This document concerns the heavy metal-associated domain protein from Eubacteriales and a nanobody designed to bind it.

Target sequence: MTKVFINGMSCEHCVNRVKQALEAIGGLSAVRVDLNGRCATFEGKASNAALISAIEEIGFEVSKIEDDE

Starting nanobody sequence: QVQLQESGGGLVQAGGSLRLSCKASGISVSSVLTTWYRQAPGKERELVALITRLGLRSTVDSVKGRFTISRDNVQNTVYLEMNNLKPEDTAVYYCNAREYMTGENYWGQGTQVTVSS

This is the structural model for those sequences.
Amino acid sequence: MTKVFINGMSCEHCVNRVKQALEAIGGLSAVRVDLNGRCATFEGKASNAALISAIEEIGFEVSKIEDDE
Amino acid sequence: QVQLQESGGGLVQAGGSLRLSCKASGISVSSVLTTWYRQAPGKERELVALITRLGLRSTVDSVKGRFTISRDNVQNTVYLEMNNLKPEDTAVYYCNAREYMTGENYWGQGTQVTVSS
């Protein structure tokens, strides 16, 4: 499981945009975005560069990426 | 006026090294996402490496262990250090800066890297 910490999400619309951006990468599953936790979690693999690019291109900022495995 | 100017490209033999520079003016490199892309003839532009406003750095798998991105806030410049270059790395390399709050993108004109076998 990967957890990506995200600055700038303020509403459920932001959550949906982040979820769609991550799902568009391909190879990720179980994408969940937690507005109050300011993070997204998912299974599967993507490079950190792809994750950061996808999120920051839609106007949010990645502050940290954690792999639990 | 925001400007990005790439430099450091050239012709190098396989196994060699180059350091690309993306010098910014009119904007601080510490306030933007800086991304290096490359585009080979007949191919789509591809992401190579990035450094975020907060200093988080990453490279794509195809260059992992060979390319390093860094930032010098005093020189207002982002670097791409490329080691163990391969012919497949031949491309025009572009830097992009994206402002966090506005979403504005700025592009350099590119610098050619050619790796001969």

Every structure and every effect on binding described here was computed by a model that predicts complexes and judges their interfaces; nothing was measured.

## Design 1: p.Ser58Ala

This change in CDR2 ranked better than the starting nanobody, and it became the working design. Ser58 had packed against Asn48 and Ala49 on a helix of the target, and its side chain had hydrogen-bonded to the backbone of Ala49. Ala58 kept the packing and lost the hydrogen bond. The contacts alone do not explain the gain; perhaps a small, nonpolar side chain simply suits this close-packed spot.

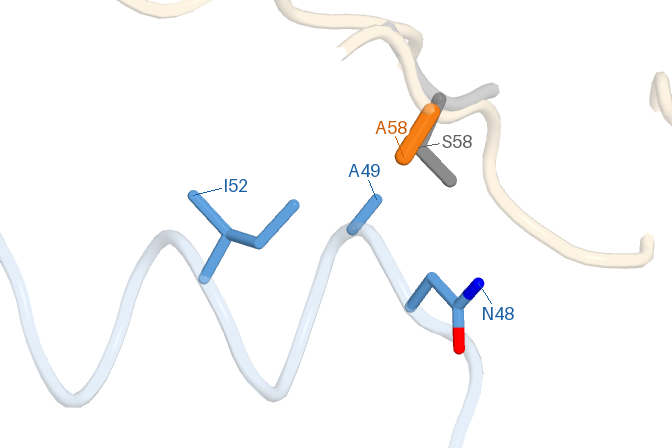
Close-up of p.Ser58Ala, with the old side chain in gray, the new one in orange and the target's Asn48, Ala49 and Ile52 in blue. In every panel, a dashed line is a polar contact in that particular model; the text goes by what most predictions agree on, which may be fewer bonds.

## Design 2: p.Thr52Ile and p.Arg53Lys

With these two neighboring CDR2 changes, the modelled interface deteriorated badly, and the working design stayed as it was. Thr52 had only grazed the target's Ile52 and Glu56, while Arg53 had formed a salt bridge with the target's Glu61. The model found no reliable placement for the new pair, so no replacement contacts can be read. Lysine keeps the positive charge, so charge alone does not account for the result, and the two changes cannot be separated.

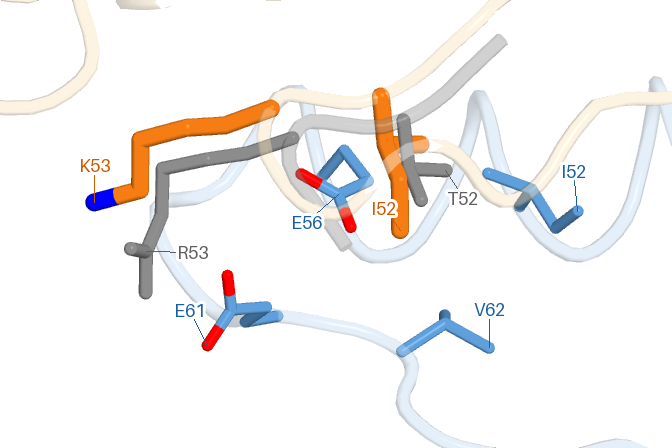
Close-up of p.Thr52Ile and p.Arg53Lys with the target's Ile52, Glu56, Glu61 and Val62.

## Design 3: p.Leu56Ile and p.Gly103Asn

This pair, one change in CDR2 and one in CDR3, was computed to be favorable and was carried forward. Leu56 had packed against the target's Ile52 and Val62; Ile56 kept Val62 and exchanged Ile52 for Ser63. Gly103 had made no lasting contact, whereas the side chain of Asn103 hydrogen-bonded to the backbone of the target's Glu57. In return, Arg98 lost its hydrogen bonds to the backbone of Glu56 and Glu57. The new polar contact may have helped, but the two changes share the credit.

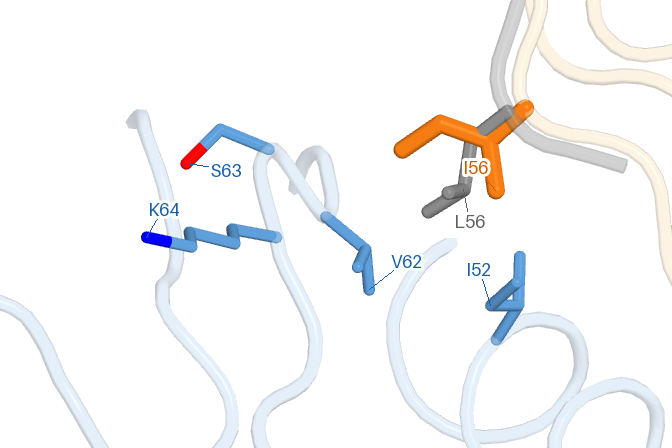
Close-up of p.Leu56Ile with the target's Ile52, Val62, Ser63 and Lys64.

## Design 4: p.Asn103Arg

Made alone in CDR3, this change ranked worse, and Asn103 was kept. Its hydrogen bond to the backbone of the target's Glu57 gave way to one from Arg103 to the backbone of Ile58, with added packing against Gly59. Arg103 also came close to the target's Arg17, and Thr52 lost its packing against Ile52. Repulsion between the two positive charges is a likely contributor.

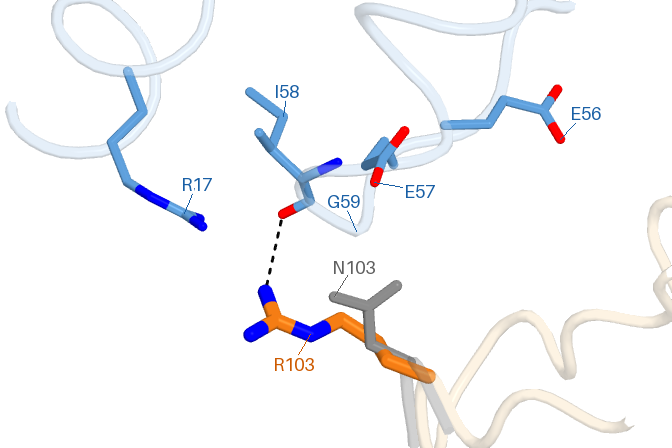
Close-up of p.Asn103Arg with the target's Arg17, Glu56, Glu57, Ile58 and Gly59.

## Design 5: p.Arg57Ile and p.Asn103Leu

The modelled interaction got weaker with this pair, and neither change was kept. Residue 57, in CDR2, made no lasting contact with the target before or after. Leu103 packed against the target's Ile58 and Gly59 but gave up Asn103's hydrogen bond to the backbone of Glu57. Farther away, Leu47 lost its packing against Ala49, and Leu50 lost its packing against Ser53. A nonpolar side chain at 103 cannot replace the lost hydrogen bond, which may be part of the reason.

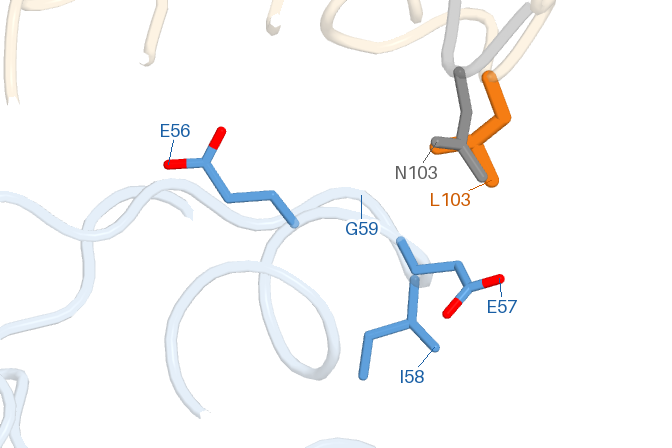
Close-up of p.Asn103Leu with the target's Glu56, Glu57, Ile58 and Gly59.

## Design 6: p.Thr59Val and p.Asn103Arg

Arg103 returned here beside a CDR2 change, and the design again ranked worse than the working design, which was left unaltered. Residue 59 made only slight contact with the target's Ser47 and Ala49, as threonine and as valine alike. Arg103 packed against Gly59 but once more sat near the target's Arg17, and the hydrogen bond of Asn103 was gone. Arg98 regained a hydrogen bond to the backbone of Glu57, while Tyr100 lost its packing against Phe60. Crowding of positive charge again fits the result, though the share of Val59 is unknown.

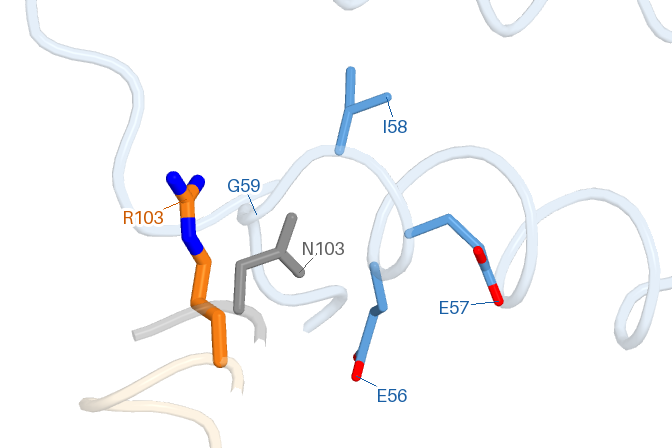
Close-up of p.Asn103Arg, from the design that also carries p.Thr59Val, with the target's Glu56, Glu57, Ile58 and Gly59.

## Design 7: p.Ala58Leu and p.Tyr100Gln

This pair was predicted to weaken binding severely, and it was dropped. Ala58 had packed against the target's Asn48 and Ala49, and Tyr100, in CDR3, against Phe60 and Glu61. Neither new side chain could be placed reliably. Leucine may be too bulky where alanine fitted, and glutamine lacks tyrosine's aromatic ring; the design does not show which mattered more.

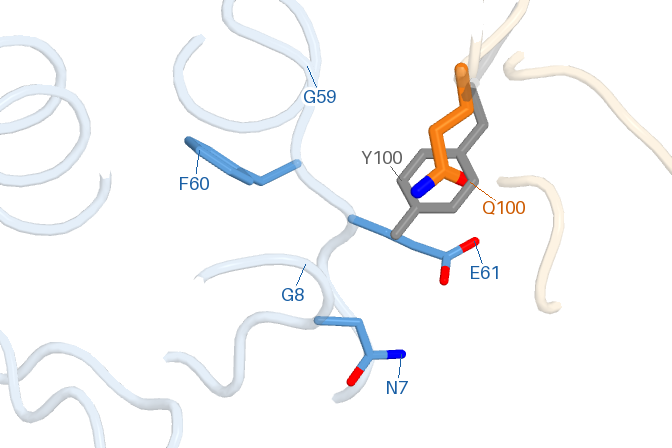
Close-up of p.Tyr100Gln with the target's Asn7, Gly8, Gly59, Phe60 and Glu61.

## Design 8: p.Arg98Leu and p.Tyr100Gln

Two CDR3 changes together ranked far worse, so the working design stood. Arg98 had packed against the target's Glu57, and Tyr100 against Phe60 and Glu61. The model again gave no dependable arrangement for the replacements. Losing a positive charge beside an acidic residue and losing an aromatic ring are both plausible causes, and they cannot be told apart here.

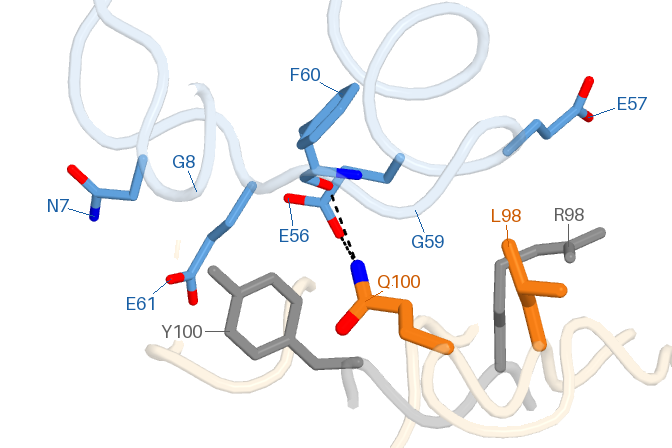
Close-up of p.Arg98Leu and p.Tyr100Gln with the target's Glu56, Glu57, Phe60 and Glu61 among the residues drawn.

## Design 9: p.Leu50Ile and p.Ile56Val

Although both CDR2 changes were conservative, the modelled interface became much worse, and they were not adopted. Ile50 still packed against the target's Ala49, Ile52 and Ser53. Val56 kept Ser63 but lost Val62, as might be expected of a smaller side chain. Leu33 gained packing against Glu56, while Tyr100 lost Phe60 and Asn103 lost its hydrogen bond to the backbone of Glu57. These losses agree with the direction of the result but do not show which change caused them.

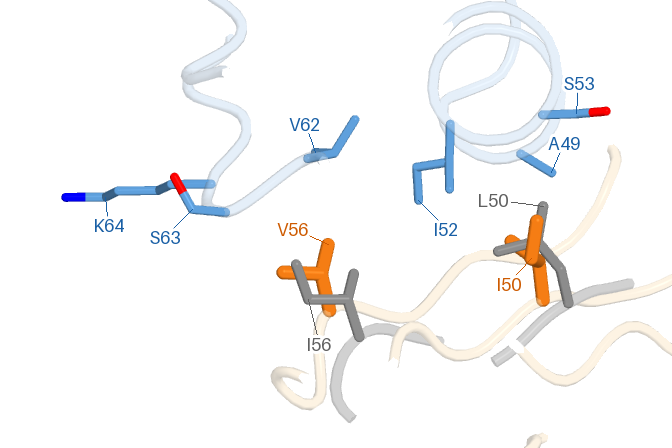
Close-up of p.Leu50Ile and p.Ile56Val with the target's Ala49, Ile52, Ser53, Val62 and Ser63 among the residues drawn.

## Design 10: p.Leu33Lys and p.Arg53Lys

This combination of a CDR1 and a CDR2 change was computed to be strongly unfavorable, and the working design did not move. Lys33 packed against the target's Glu56, which Leu33 had only grazed, and Lys53 preserved the salt bridge with Glu61. Arg98 gained a hydrogen bond to the backbone of Glu57, and Tyr100 gained both packing and a hydrogen bond with Glu56. Against that, Tyr100 lost Phe60, Leu47 lost Ala49 and Leu50 lost Ser53. The contacts do not explain so large a drop.

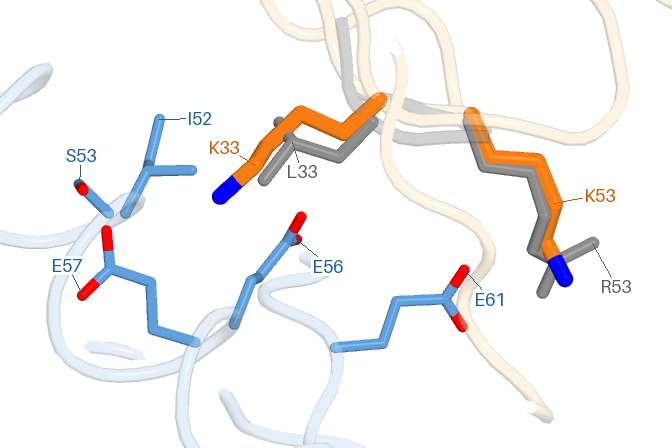
Close-up of p.Leu33Lys and p.Arg53Lys with the target's Ile52, Ser53, Glu56, Glu57 and Glu61.

## Design 11: p.Leu50Tyr and p.Tyr100His

Binding was predicted to be far weaker with this pair, which was set aside. Leu50 had packed against the target's Ala49, Ile52 and Ser53, and Tyr100 against Phe60 and Glu61. No trustworthy placement emerged for either new residue. Tyrosine may be too large for position 50, but the simultaneous change at 100 leaves that open.

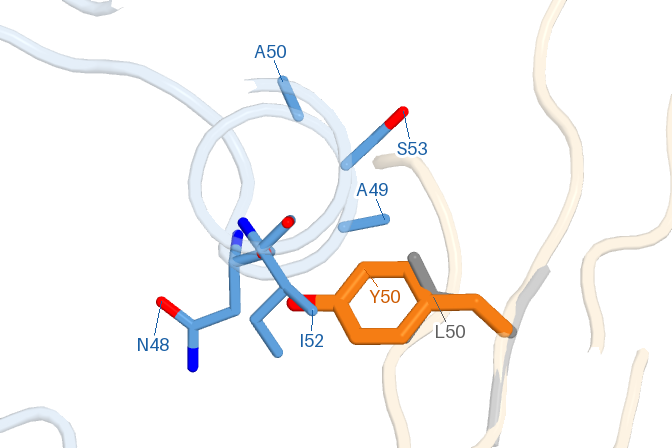
Close-up of p.Leu50Tyr, laid onto the earlier design's pose, with the target's Asn48, Ala49, Ala50, Ile52 and Ser53.

## Design 12: p.Thr52Lys and p.Tyr100Asn

Here too the design ranked far below the working design, which remained in place. Thr52 had packed against the target's Ile52 and Glu56, and Tyr100 against Phe60 and Glu61. The model could not settle either replacement. Asparagine offers no aromatic surface for Phe60, one possible reason, but the effect of Lys52 cannot be isolated.

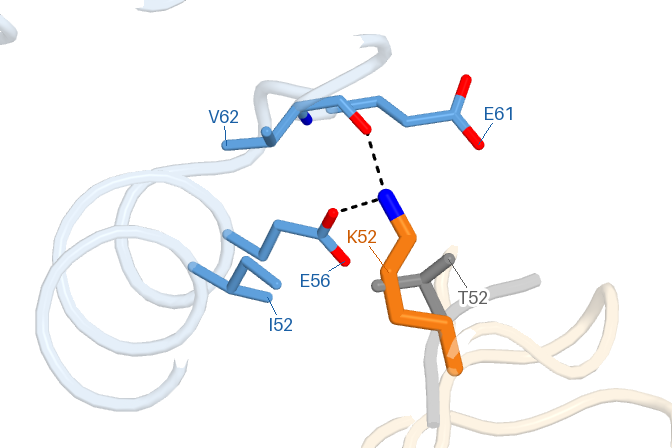
Close-up of p.Thr52Lys with the target's Ile52, Glu56, Glu61 and Val62.

## Design 13: p.Leu54Asn

This single CDR2 change ranked worse, and Leu54 was retained. Leu54 had packed against the target's Glu61 and Ser63, on an edge strand of the site. Asn54 made only passing contact with Val62 and Ser63, although Ile56 gained packing against Ile52. The smaller, polar side chain probably gives up useful nonpolar packing.

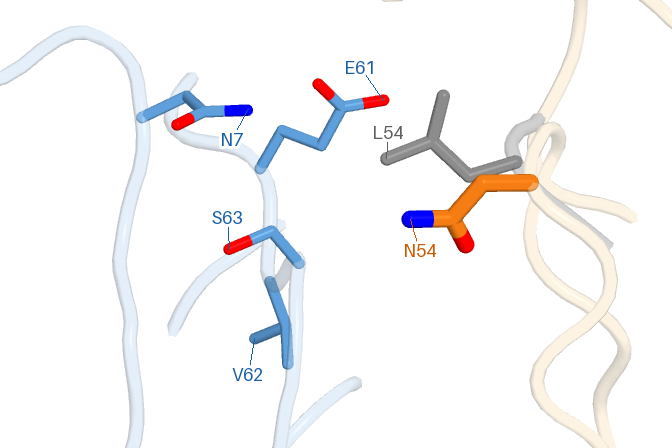
Close-up of p.Leu54Asn with the target's Asn7, Glu61, Val62 and Ser63.

## Design 14: p.Arg98Met and p.Tyr100Glu

The modelled interaction became much weaker with these CDR3 changes, and both were rejected. Met98 packed against the target's Glu56 and Glu57, where Arg98 had touched Glu57 alone. Glu100, however, lay close to the target's Glu61 and lost tyrosine's packing. Thr52 also lost Ile52, and Asn103 lost its hydrogen bond to the backbone of Glu57. Repulsion between the negative charges at 100 and 61 is a likely factor, though Met98 may have contributed.

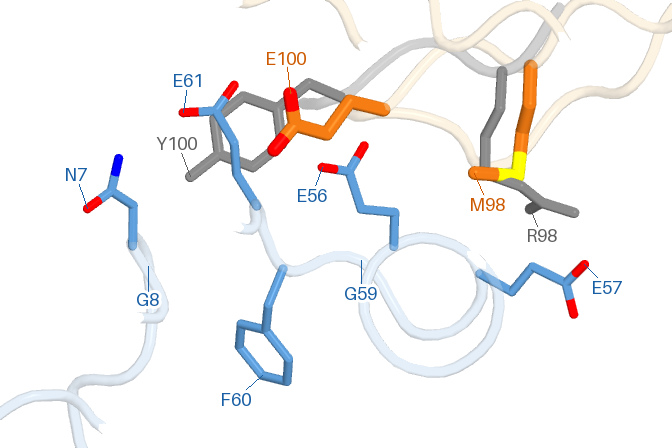
Close-up of p.Arg98Met and p.Tyr100Glu with the target's Glu56, Glu57, Phe60 and Glu61 among the residues drawn.

## Design 15: p.Asn103Gln

This CDR3 change left the predicted ranking essentially unchanged, and Asn103 was kept. Gln103 lost the hydrogen bond to the backbone of the target's Glu57 and packed against Gly59 instead. Arg98 regained a hydrogen bond to that same backbone, which may have offset the loss.

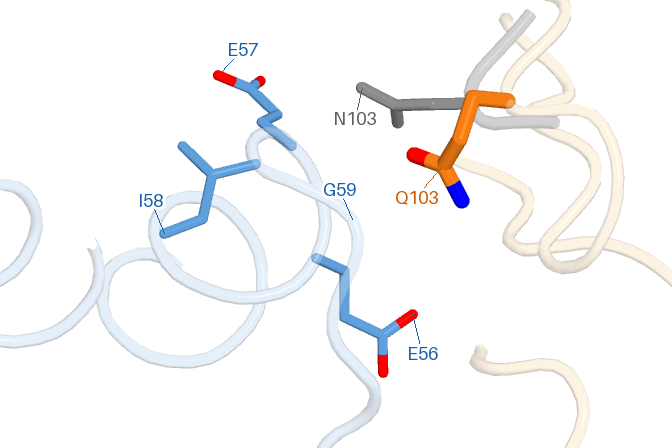
Close-up of p.Asn103Gln with the target's Glu56, Glu57, Ile58 and Gly59.

## Design 16: p.Leu54Phe and p.Tyr100His

Together these changes made the modelled interface far worse, and the working design was unaffected. Phe54 still packed against the target's Glu61 and Ser63. His100 kept Glu61 but lost Phe60, and Asn103 lost its hydrogen bond to the backbone of Glu57, while Leu33 gained packing against Glu56. Histidine's smaller, more polar ring may suit Phe60 less well, but Phe54 cannot be cleared of blame.

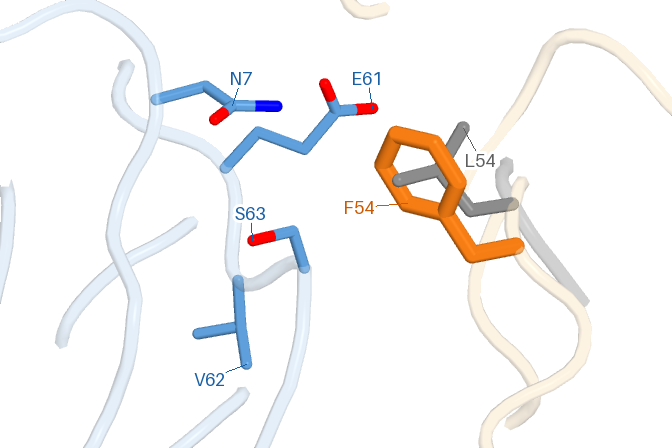
Close-up of p.Leu54Phe with the target's Asn7, Glu61, Val62 and Ser63.

## Design 17: p.Leu50Pro

Tested alone in CDR2, this change was computed to be very unfavorable and went no further. Pro50 still packed against the target's Ala49 and Ile52 but lost Ser53. Leu33, Leu47 and Ile56 gained packing against Glu56, Ser53 and Ile52 respectively. Meanwhile Thr52 lost Ile52, Tyr100 lost Phe60, and Asn103 lost its hydrogen bond to the backbone of Glu57. Proline's rigidity may have disturbed the loop, which would fit the spread of these losses.

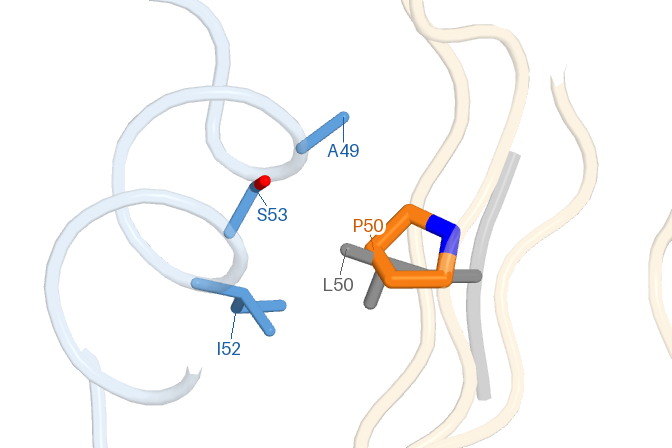
Close-up of p.Leu50Pro with the target's Ala49, Ile52 and Ser53.

## Design 18: p.Ser31Asp and p.Leu50Asn

This pair, in CDR1 and CDR2, was predicted to strengthen binding and replaced the working design. Residue 31 made no lasting contact with the target in either form. Asn50 kept packing against the target's Ala49 and Ile52, gave up Ser53, and added a side-chain hydrogen bond to the backbone of Ala49. Leu33 gained packing against Glu56, and Leu47 against Ala50. The polar side chain at 50 offers a plausible reason, but Asp31 was never tested separately.

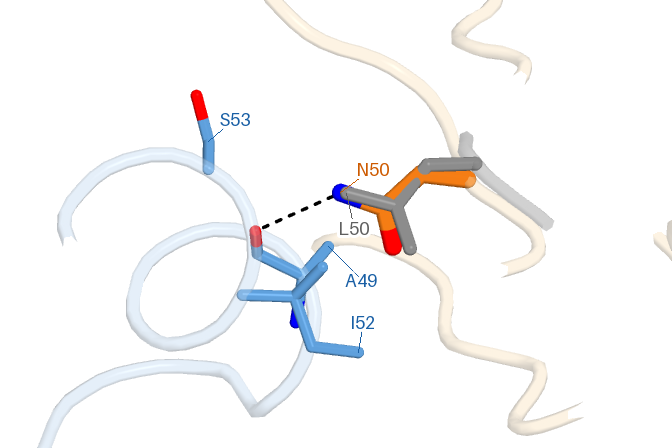
Close-up of p.Leu50Asn with the target's Ala49, Ile52 and Ser53.

## The best design

Design 18 finished as the overall best and ranked far better than the starting nanobody. It carries Asp31, Asn50, Ile56, Ala58 and Asn103.

Final nanobody sequence: QVQLQESGGGLVQAGGSLRLSCKASGISVSDVLTTWYRQAPGKERELVANITRLGIRATVDSVKGRFTISRDNVQNTVYLEMNNLKPEDTAVYYCNAREYMTNENYWGQGTQVTVSS

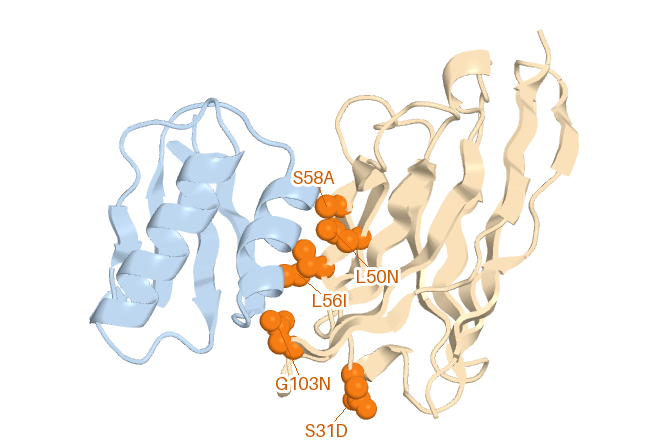
The whole final complex, with the target in pale blue, the binder in pale orange and the side chains that differ from the start as orange spheres.

## What this target wants from a binder

The predictions favor a CDR2 that lies along the target's helix and neighboring strand. Position 58 favors a small side chain: alanine beat serine on its own, while leucine failed only in company with a change at 100. At position 50, asparagine did well alongside Asp31, able both to pack and to hydrogen-bond to the backbone of Ala49. Proline there is best avoided; isoleucine and tyrosine also did badly, but only in pairs.

Leu54 is worth keeping for its nonpolar packing, since asparagine alone was worse. Isoleucine at 56 came in with a favorable pair, and valine fell with an unfavorable one. Arg53 pairs with the acidic Glu61; lysine appeared only in poor combinations, even when the salt bridge survived. Thr52 is likewise safest left alone, on equally mixed evidence.

In CDR3, Tyr100 looks important for packing against Phe60 and Glu61. Every design that replaced it, with glutamine, histidine, asparagine or glutamate, was predicted to be far worse, though always with a second change present. A negative charge beside Glu61 is a particular risk. Arg98 suits the acidic surface around Glu57, but its replacements were never tested apart from Tyr100. Position 103 favors a modest polar side chain: asparagine and glutamine ranked alike, while arginine, near the target's Arg17, was worse even alone.